# Designing a minibinder against PhoU

The surface this binder covers is mostly helical, with exposed hydrophobic side chains lying among acidic and polar ones. It belongs to PhoU, a phosphate-specific transport system accessory protein from Gammaproteobacteria.

Target sequence: MDNLNLNKHISGQFNAELEYIRTQVMTMGGLVEQQLSDAITAMHNQDSELAKRVIDGDKQVNMMEVAIDEACVRIIAKRQPTASDLRLVMAIIKTIAELGAYR

Starting binder, 87 residues: DDDDDDDDSRRDILIDVIRPVRGILRNADDDDNPELADRLRRKLAELEEVLPEVEEEDNEVLEGVLRALIRYAKVVIIARRIFSGAQ

Predicted complex (target, then binder):
């Protein structure tokens, strides 16, 4: 009863797509946080077996990241380029480039 | 020459990535969802305390840390951009 606020007149399809991405981002965040914690623990304890599990798990997280990136770009392209939408897309692209591949 | 250069390079790469990740975290206080950034900030502090103790034989571990750090930073940025459009 208390959720009939400001999201009421945003396009229902757009709002549903944002909620999907929000859920996936939060899910990926939890998985990656656990992987980072495990990697730091493995580094501290010199635990090569734990490190291998972290590296093996990276593939699934990478697939999820790609799906999130594609959904973000699709949402912004769908709305036509407003200054805010363009800034968001540019920020995502710039962040990927600045963090670079670990390579 | 081959082994030593590779080990130093991986540690140096990790150190170099920490800097821009910190830059991302400095802006996180403006987000609707600061929880992810706060957690990453704490993990960065933990990483910086441990990193000086790491030897070159931990290359698999350093690779794992680097991958996870980049992924987590990307999650924080995406969450900030998607959910903080009200500001």
């Amino acid at each position: 009863m208390d959720n009939l606020n400001l999201n009421k007149h945003i396009s229902g399809q757009f709002n549903a797509e944002l909620e999907y991405i929000r859920t996936q981002v939060m899910t990926m965040g939890g998985l990656v946080e656990q992987q980072l914690s495990d990697a730091i623990t493995a580094m501290h304890n010199q635990d090569s077996e734990l490190a291998k599990r972290v590296i093996d798990g990276d593939k699934q997280v990478n697939m999820m990241e790609v799906a999130i990136d594609e959904a973000c770009v699709r949402i912004i392209a769908k709305r036509q380029p407003t200054a805010s939408d363009l800034r968001l897309v540019m920020a995502i692209i710039k962040t990927i480039a600045e963090l670079g591949a670990y390579r | 020459d081959d082994d030593d250069d590779d080990d130093d390079s991986r540690r140096d790469i990790l150190i170099d990535v920490i800097r821009p990740v910190r830059g991302i975290l400095r802006n996180a206080d403006d987000d609707d969802n600061p929880e992810l950034a706060d957690r990453l900030r704490r993990k960065l502090a933990e990483l910086e305390e441990v990193l000086p103790e790491v030897e070159e034989e931990d290359n698999e571990v350093l690779e794992g840390v680097l991958r996870a750090l980049i992924r987590y930073a990307k999650v924080v940025i995406i969450a900030r951009r998607i959910f903080s459009g009200a500001q």

The binder meets the target mainly through its second and third helices. Every structure and outcome here is a model's prediction, not an experimental result. Each candidate is built on the best design so far, the baseline, and compared with it.

## L47F + G64Q + R71S

Binder Leu47 rests on target Ile40 and Met43, while Gly64 grazes target Ala39, Val54 and Ile55. Binder Arg71 forms salt bridges with target Asp58 and Glu65 and a hydrogen bond with Asn62.

The combination is predicted to be deleterious, and the model cannot place the binder reliably. Serine has neither arginine's charge nor its reach, but the bulkier residues at 47 and 64 may also be responsible.

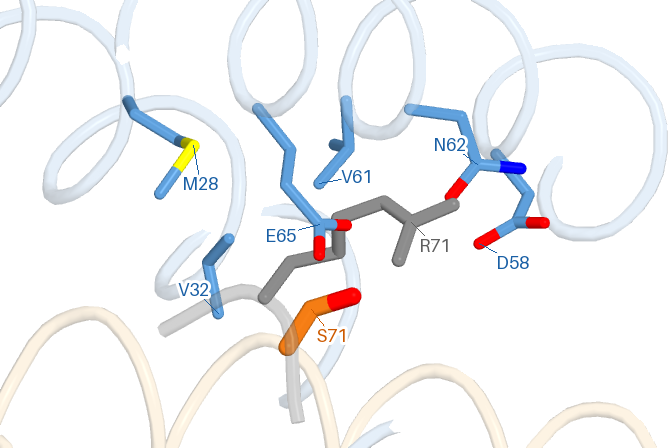
R71S near target Asp58, Asn62 and Glu65, with the old side chain gray, the new one orange and target residues blue. The close-ups each come from a single predicted structure, whose polar contacts are dashed; the discussion ignores those that don't recur across predictions.

## R67I + I70E

Binder Arg67 pairs with target Asp58, and binder Ile70 lies against target Leu99.

This candidate is predicted to bind more tightly and becomes the baseline. Ile67 still touches Asp58, without the salt bridge, and Glu70 still touches Leu99. That bridge appears dispensable, though the contacts do not explain the gain.

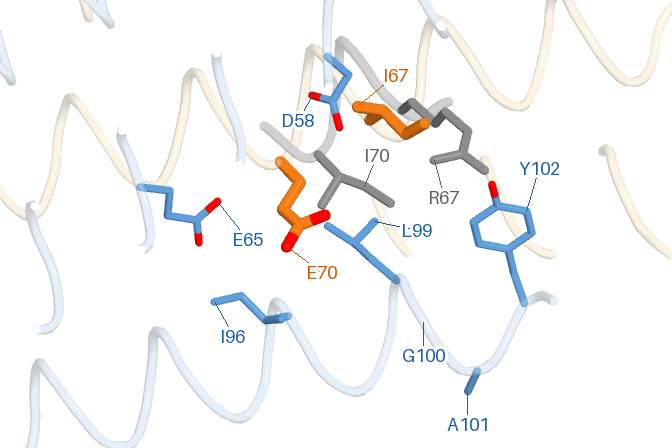
R67I + I70E near target Asp58, Leu99 and Tyr102.

## V75P

Binder Val75, within the third helix, sits against target Met28 and Gly29.

Proline is predicted to be strongly deleterious, leaving no trustworthy pose. It cannot donate a backbone hydrogen bond, so it probably distorts the helix that carries much of the interface.

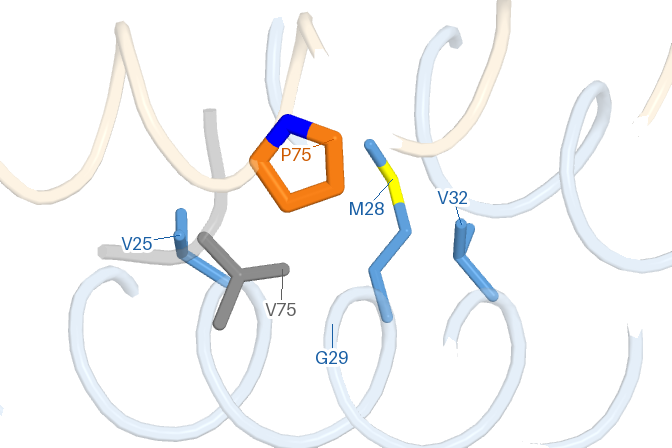
V75P beside target Val25, Met28, Gly29 and Val32.

## R39H + R81Y + F83E

Binder Arg39 makes a salt bridge with target Glu33. Arg81 only brushes target Leu88, as Phe83 does target Arg22.

The set is predicted to be neutral, so the baseline stands. His39 hydrogen-bonds to Glu33, Tyr81 meets target Ala91, and Glu83 finds no lasting partner. These positions may be tolerant, or small gains and losses may cancel.

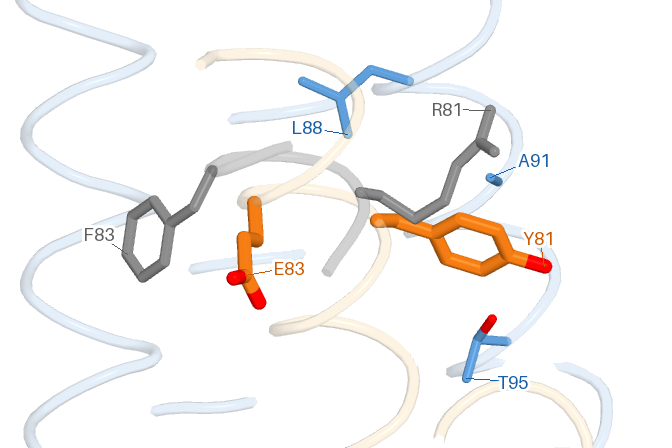
R81Y + F83E near target Leu88, Ala91 and Thr95, with the old binder overlaid.

## L47A

Binder Leu47, which covers target Ile40 and Met43, is shortened to alanine.

The result is a poorer predicted binder. Ala47 loses Ile40 and scarcely reaches Met43, suggesting that leucine's length is needed to bury this hydrophobic patch.

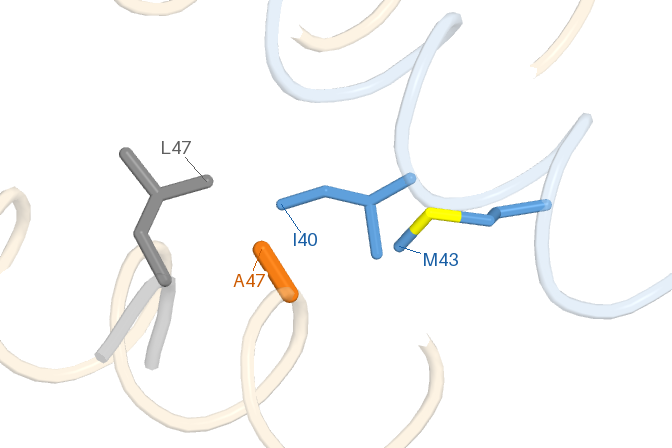
L47A opposite target Ile40 and Met43.

## K74Y + I77V

Binder Lys74 forms a salt bridge with target Glu65 and lies along Ile96. Binder Ile77 has no consistent contact in this baseline.

Predicted binding is much weaker, and the pose becomes uncertain. Replacing a flexible cation with a bulky ring beside Glu65 is the likelier cause, although neither mutation is tried alone.

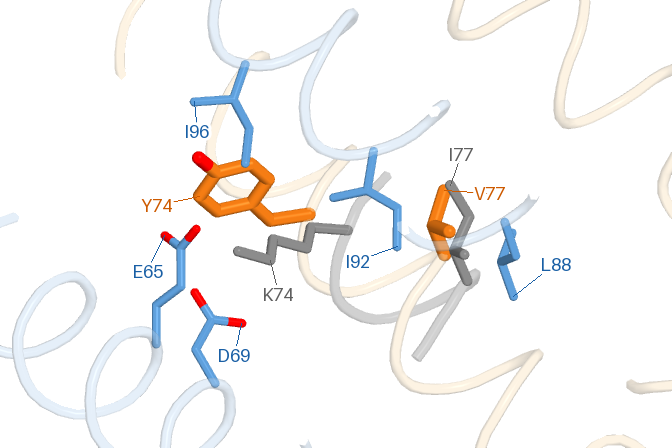
K74Y + I77V overlaid on the baseline pose, near target Glu65, Ile92 and Ile96.

## L51E + L66Y + I78V

Binder Leu51 lightly touches target Met43, Leu66 has no regular target partner, and Ile78 nestles against target Val25 and Ile92.

Together these mutations are predicted to be strongly deleterious, and no dependable complex emerges. Valine may underfill the space at 78, while the other changes could disturb the binder's own packing.

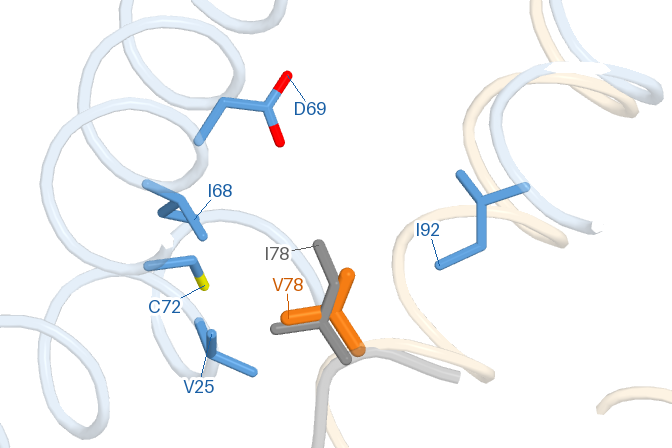
I78V overlaid on the baseline pose, near target Val25 and Ile92.

## E46T + Y72K

Binder Glu46 leans on target Ile40, and Tyr72 spreads across target Val32, Glu33 and Leu36.

This is a far poorer predicted binder, with no convincing pose. Lysine might seem a good partner for Glu33, but it probably covers the neighboring hydrophobic residues less well than a ring. Thr46 may contribute too.

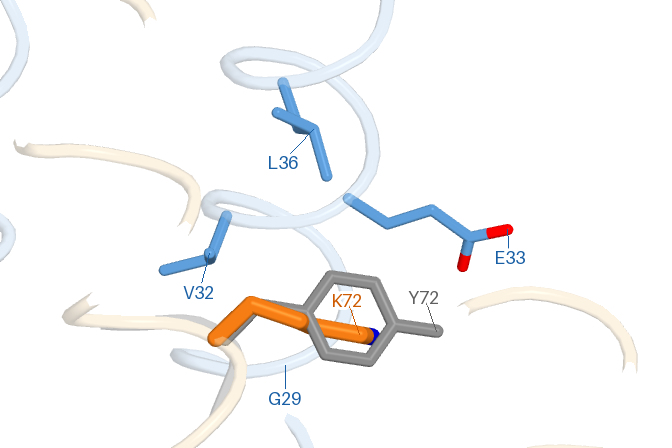
Y72K overlaid on the baseline pose, near target Val32, Glu33 and Leu36.

## D3Y

Binder Asp3 lies in the acidic N-terminal tail, without a stable target contact.

The mutation is predicted to be neutral and is not kept. Tyr3 finds no partner either, as suits a position outside the interface. A salt bridge appears between binder Glu70 and target Arg103, without evident benefit.

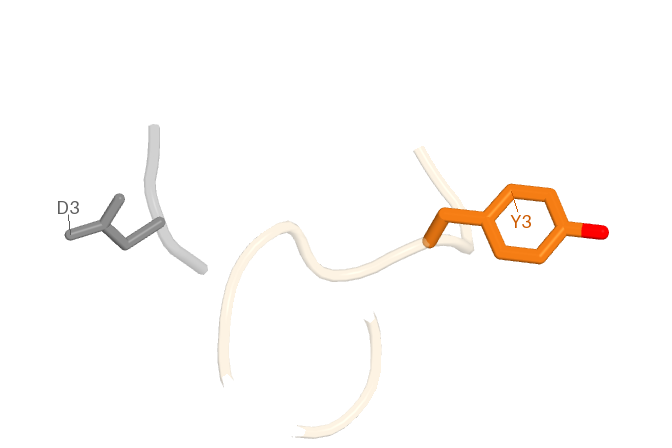
D3Y with the old binder overlaid and no target residue close enough to draw.

## I77Q

Binder Ile77, which has no persistent hold on the target, becomes glutamine.

The change is predicted to be beneficial and joins the baseline. Gln77 settles against target Thr95. A longer, flexible polar side chain plausibly suits a partly exposed position beside threonine.

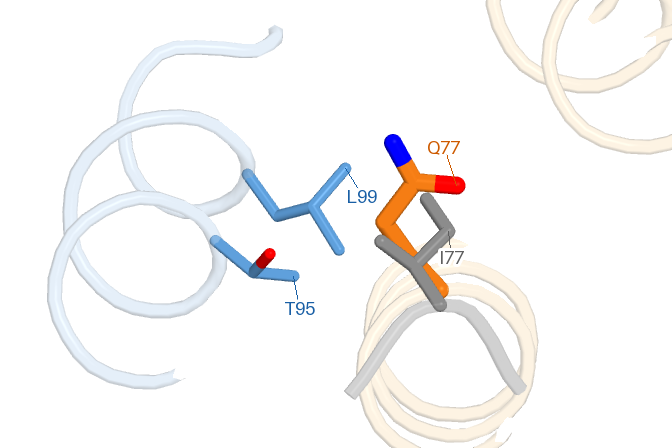
I77Q near target Thr95 and Leu99, with the old binder overlaid.

## G64A + V65A + I82L

Binder Gly64 skims target Ala39, Val54 and Ile55, and Val65 touches target Ala39 and Met43. Binder Ile82 contacts target Arg22, Val25, Leu88 and Ile92.

This candidate is predicted to bind much more tightly, and all three mutations carry forward. Ala64 fits against target Ala51 and Val54, Ala65 keeps Met43, and Leu82 trades Leu88 for Ile21. Binder Leu47 also gains contact with target Ile40. Alanine favors helices more than glycine or valine does, so a steadier helix and closer fit may both help, but the credit cannot be divided.

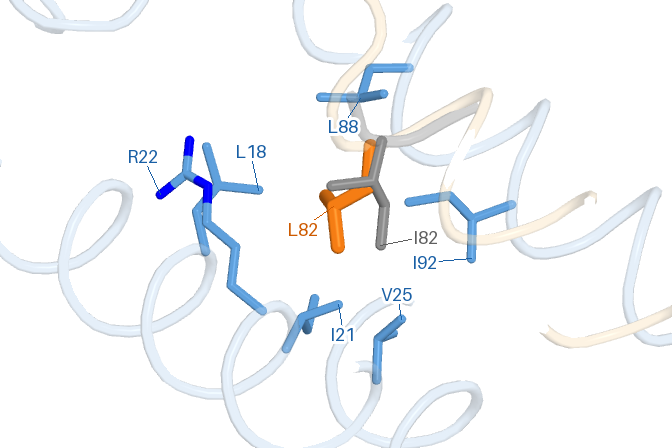
I82L among target Ile21, Arg22, Val25, Leu88 and Ile92.

## R39M + L69F

Binder Arg39 pairs with target Glu33, and binder Leu69 presses on target Leu36.

The pair is predicted to be strongly deleterious. Met39 loses Glu33, Phe69 hardly meets Leu36, and binder Lys43 and Leu47 let go of target Ile40. Methionine cannot supply the polar bond that arginine and histidine offer, and the larger ring may displace the second helix.

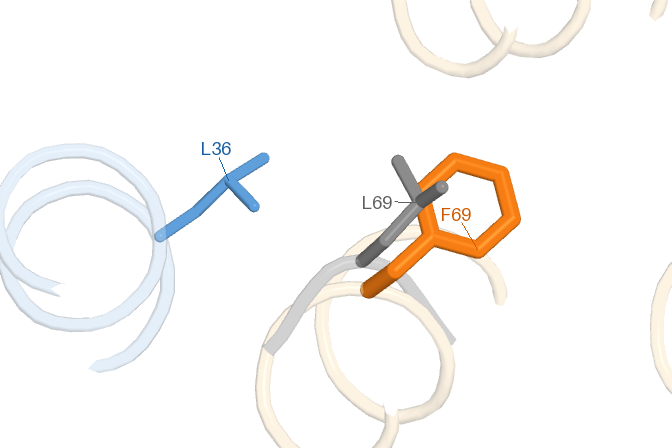
L69F beside target Leu36.

## E57I + V61F

Binder Glu57 sits in a loop with no settled target contact, while binder Val61 touches target Ala42 and Met43.

A far poorer predicted binder results. Ile57 reaches Met43, and Phe61 extends to target Gln46, Asp47, Ser48 and Ala51. However, binder Leu47 and Leu51 lose Met43, and Lys43 loses Ile40. The new contacts seem to come at the expense of better ones.

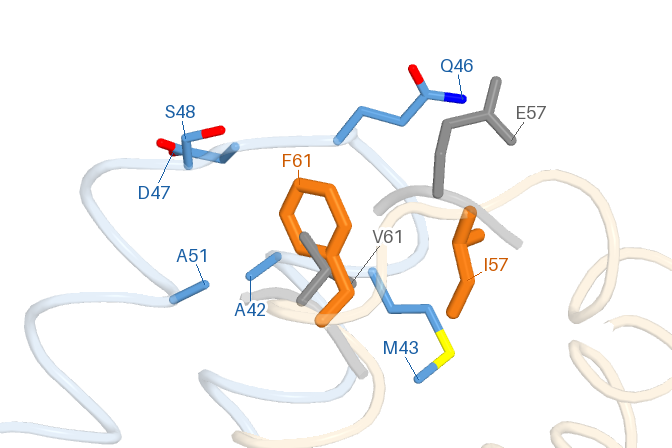
E57I + V61F near target Ala42, Met43, Gln46 and Ser48.

## D31E + Y72F

Binder Asp31 is a loop residue with no steady partner on the target. Binder Tyr72 covers target Val32, Glu33 and Leu36.

This candidate is predicted to bind more weakly. Glu31 remains unengaged, while Phe72 keeps Val32 and Leu36 but loses Glu33, and binder Leu69 slips off target Leu36. Tyrosine's hydroxyl may help seat the ring, though Y72F is not tried alone.

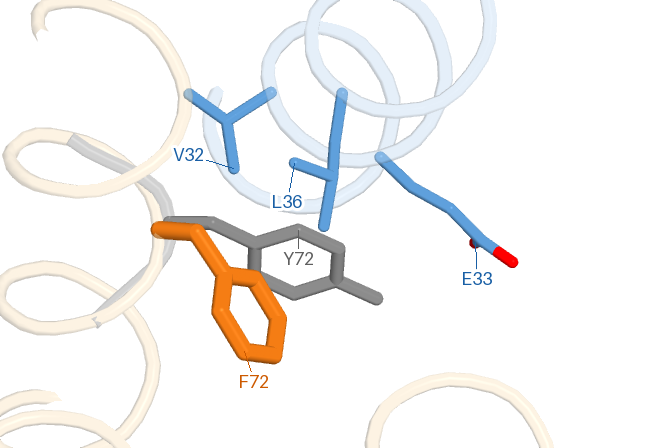
Y72F against target Val32, Glu33 and Leu36.

## L47V + V61F + L62Y

Binder Leu47 contacts target Ile40 and Met43, binder Val61 contacts target Ala42 and Met43, and Leu62 has no regular target contact.

The predicted effect is strongly deleterious. Tyr62 reaches Met43, but Val47 and binder Leu51 lose it, and Phe61 again spreads toward target Gln46 and Ser48. Both candidates with Phe61 fare badly, which suggests crowding, though each carries other mutations.

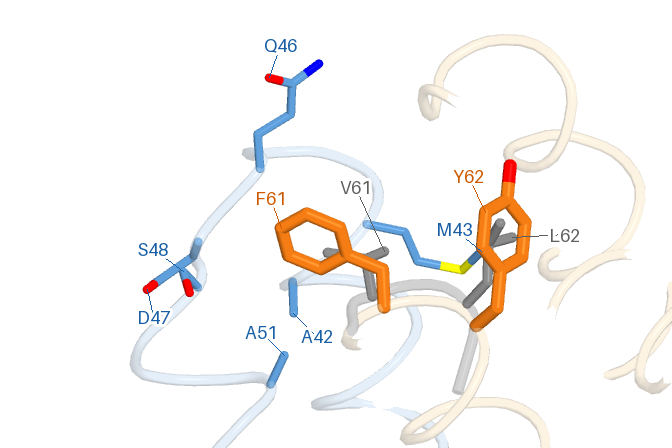
V61F + L62Y near target Ala42, Met43, Gln46 and Ser48.

## L47V + Q77R

Binder Leu47 spans target Ile40 and Met43, and Gln77 rests on target Thr95.

Binding is predicted to be weaker. Arg77 keeps Thr95 and adds a salt bridge with target Glu98, but Val47 holds only Ile40, and binder Arg71 loses its hydrogen bond to target Asn62. Shortening position 47 is a plausible cause, as with L47A, although Arg77 may share the blame.

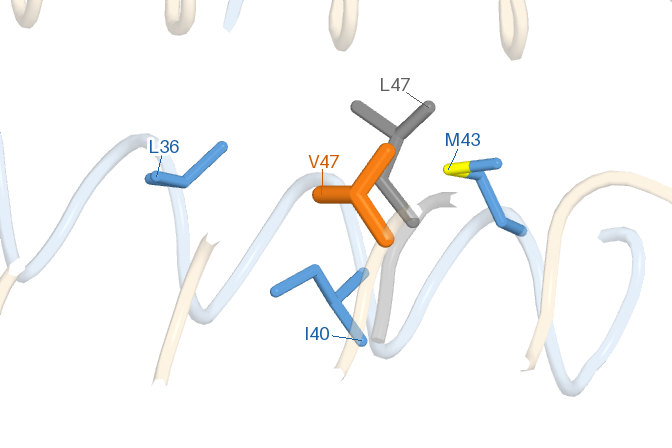
L47V near target Leu36, Ile40 and Met43.

## The final design

The best design combines G64A, V65A, R67I, I70E, I77Q and I82L. It is a far better predicted binder than the start, with a confidently modeled interface.

Final sequence: DDDDDDDDSRRDILIDVIRPVRGILRNADDDDNPELADRLRRKLAELEEVLPEVEEEDNEVLEAALIALERYAKVVQIARRLFSGAQ

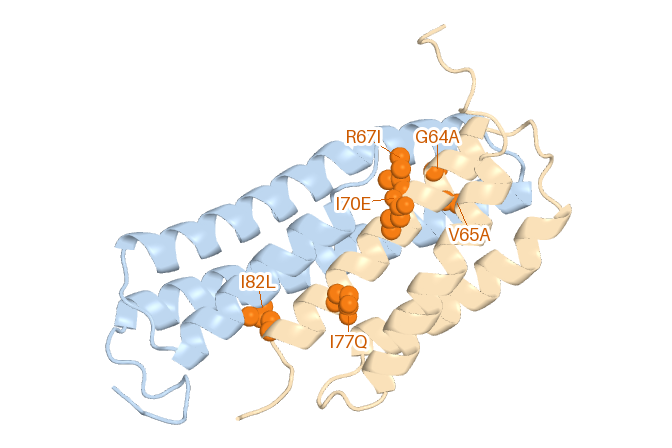
The final complex, with the target pale blue, the binder pale orange and side chains changed from the start as orange spheres.

## What this target wants

The predictions favor an unbroken third helix with closely fitted hydrophobic contacts: alanines at binder positions 64 and 65, isoleucine at 78 and leucine at 82. Around target Ile40 and Met43, they favor leucine at 47 and compact valine at 61. Target Leu36 appears well served by binder Leu69 and Tyr72.

The favored design meets target Asp58 and Glu65 with binder Arg71 and Lys74, target Glu33 with a polar partner at 39, and target Thr95 with glutamine at 77. Position 67 needs no charge.

The predictions argue against proline at 75, shorter side chains at 47 and, less certainly, aromatic rings at 61, 69 or 74. Most of these preferences rest on combined mutations, with only L47A, V75P and I77Q isolating an effect.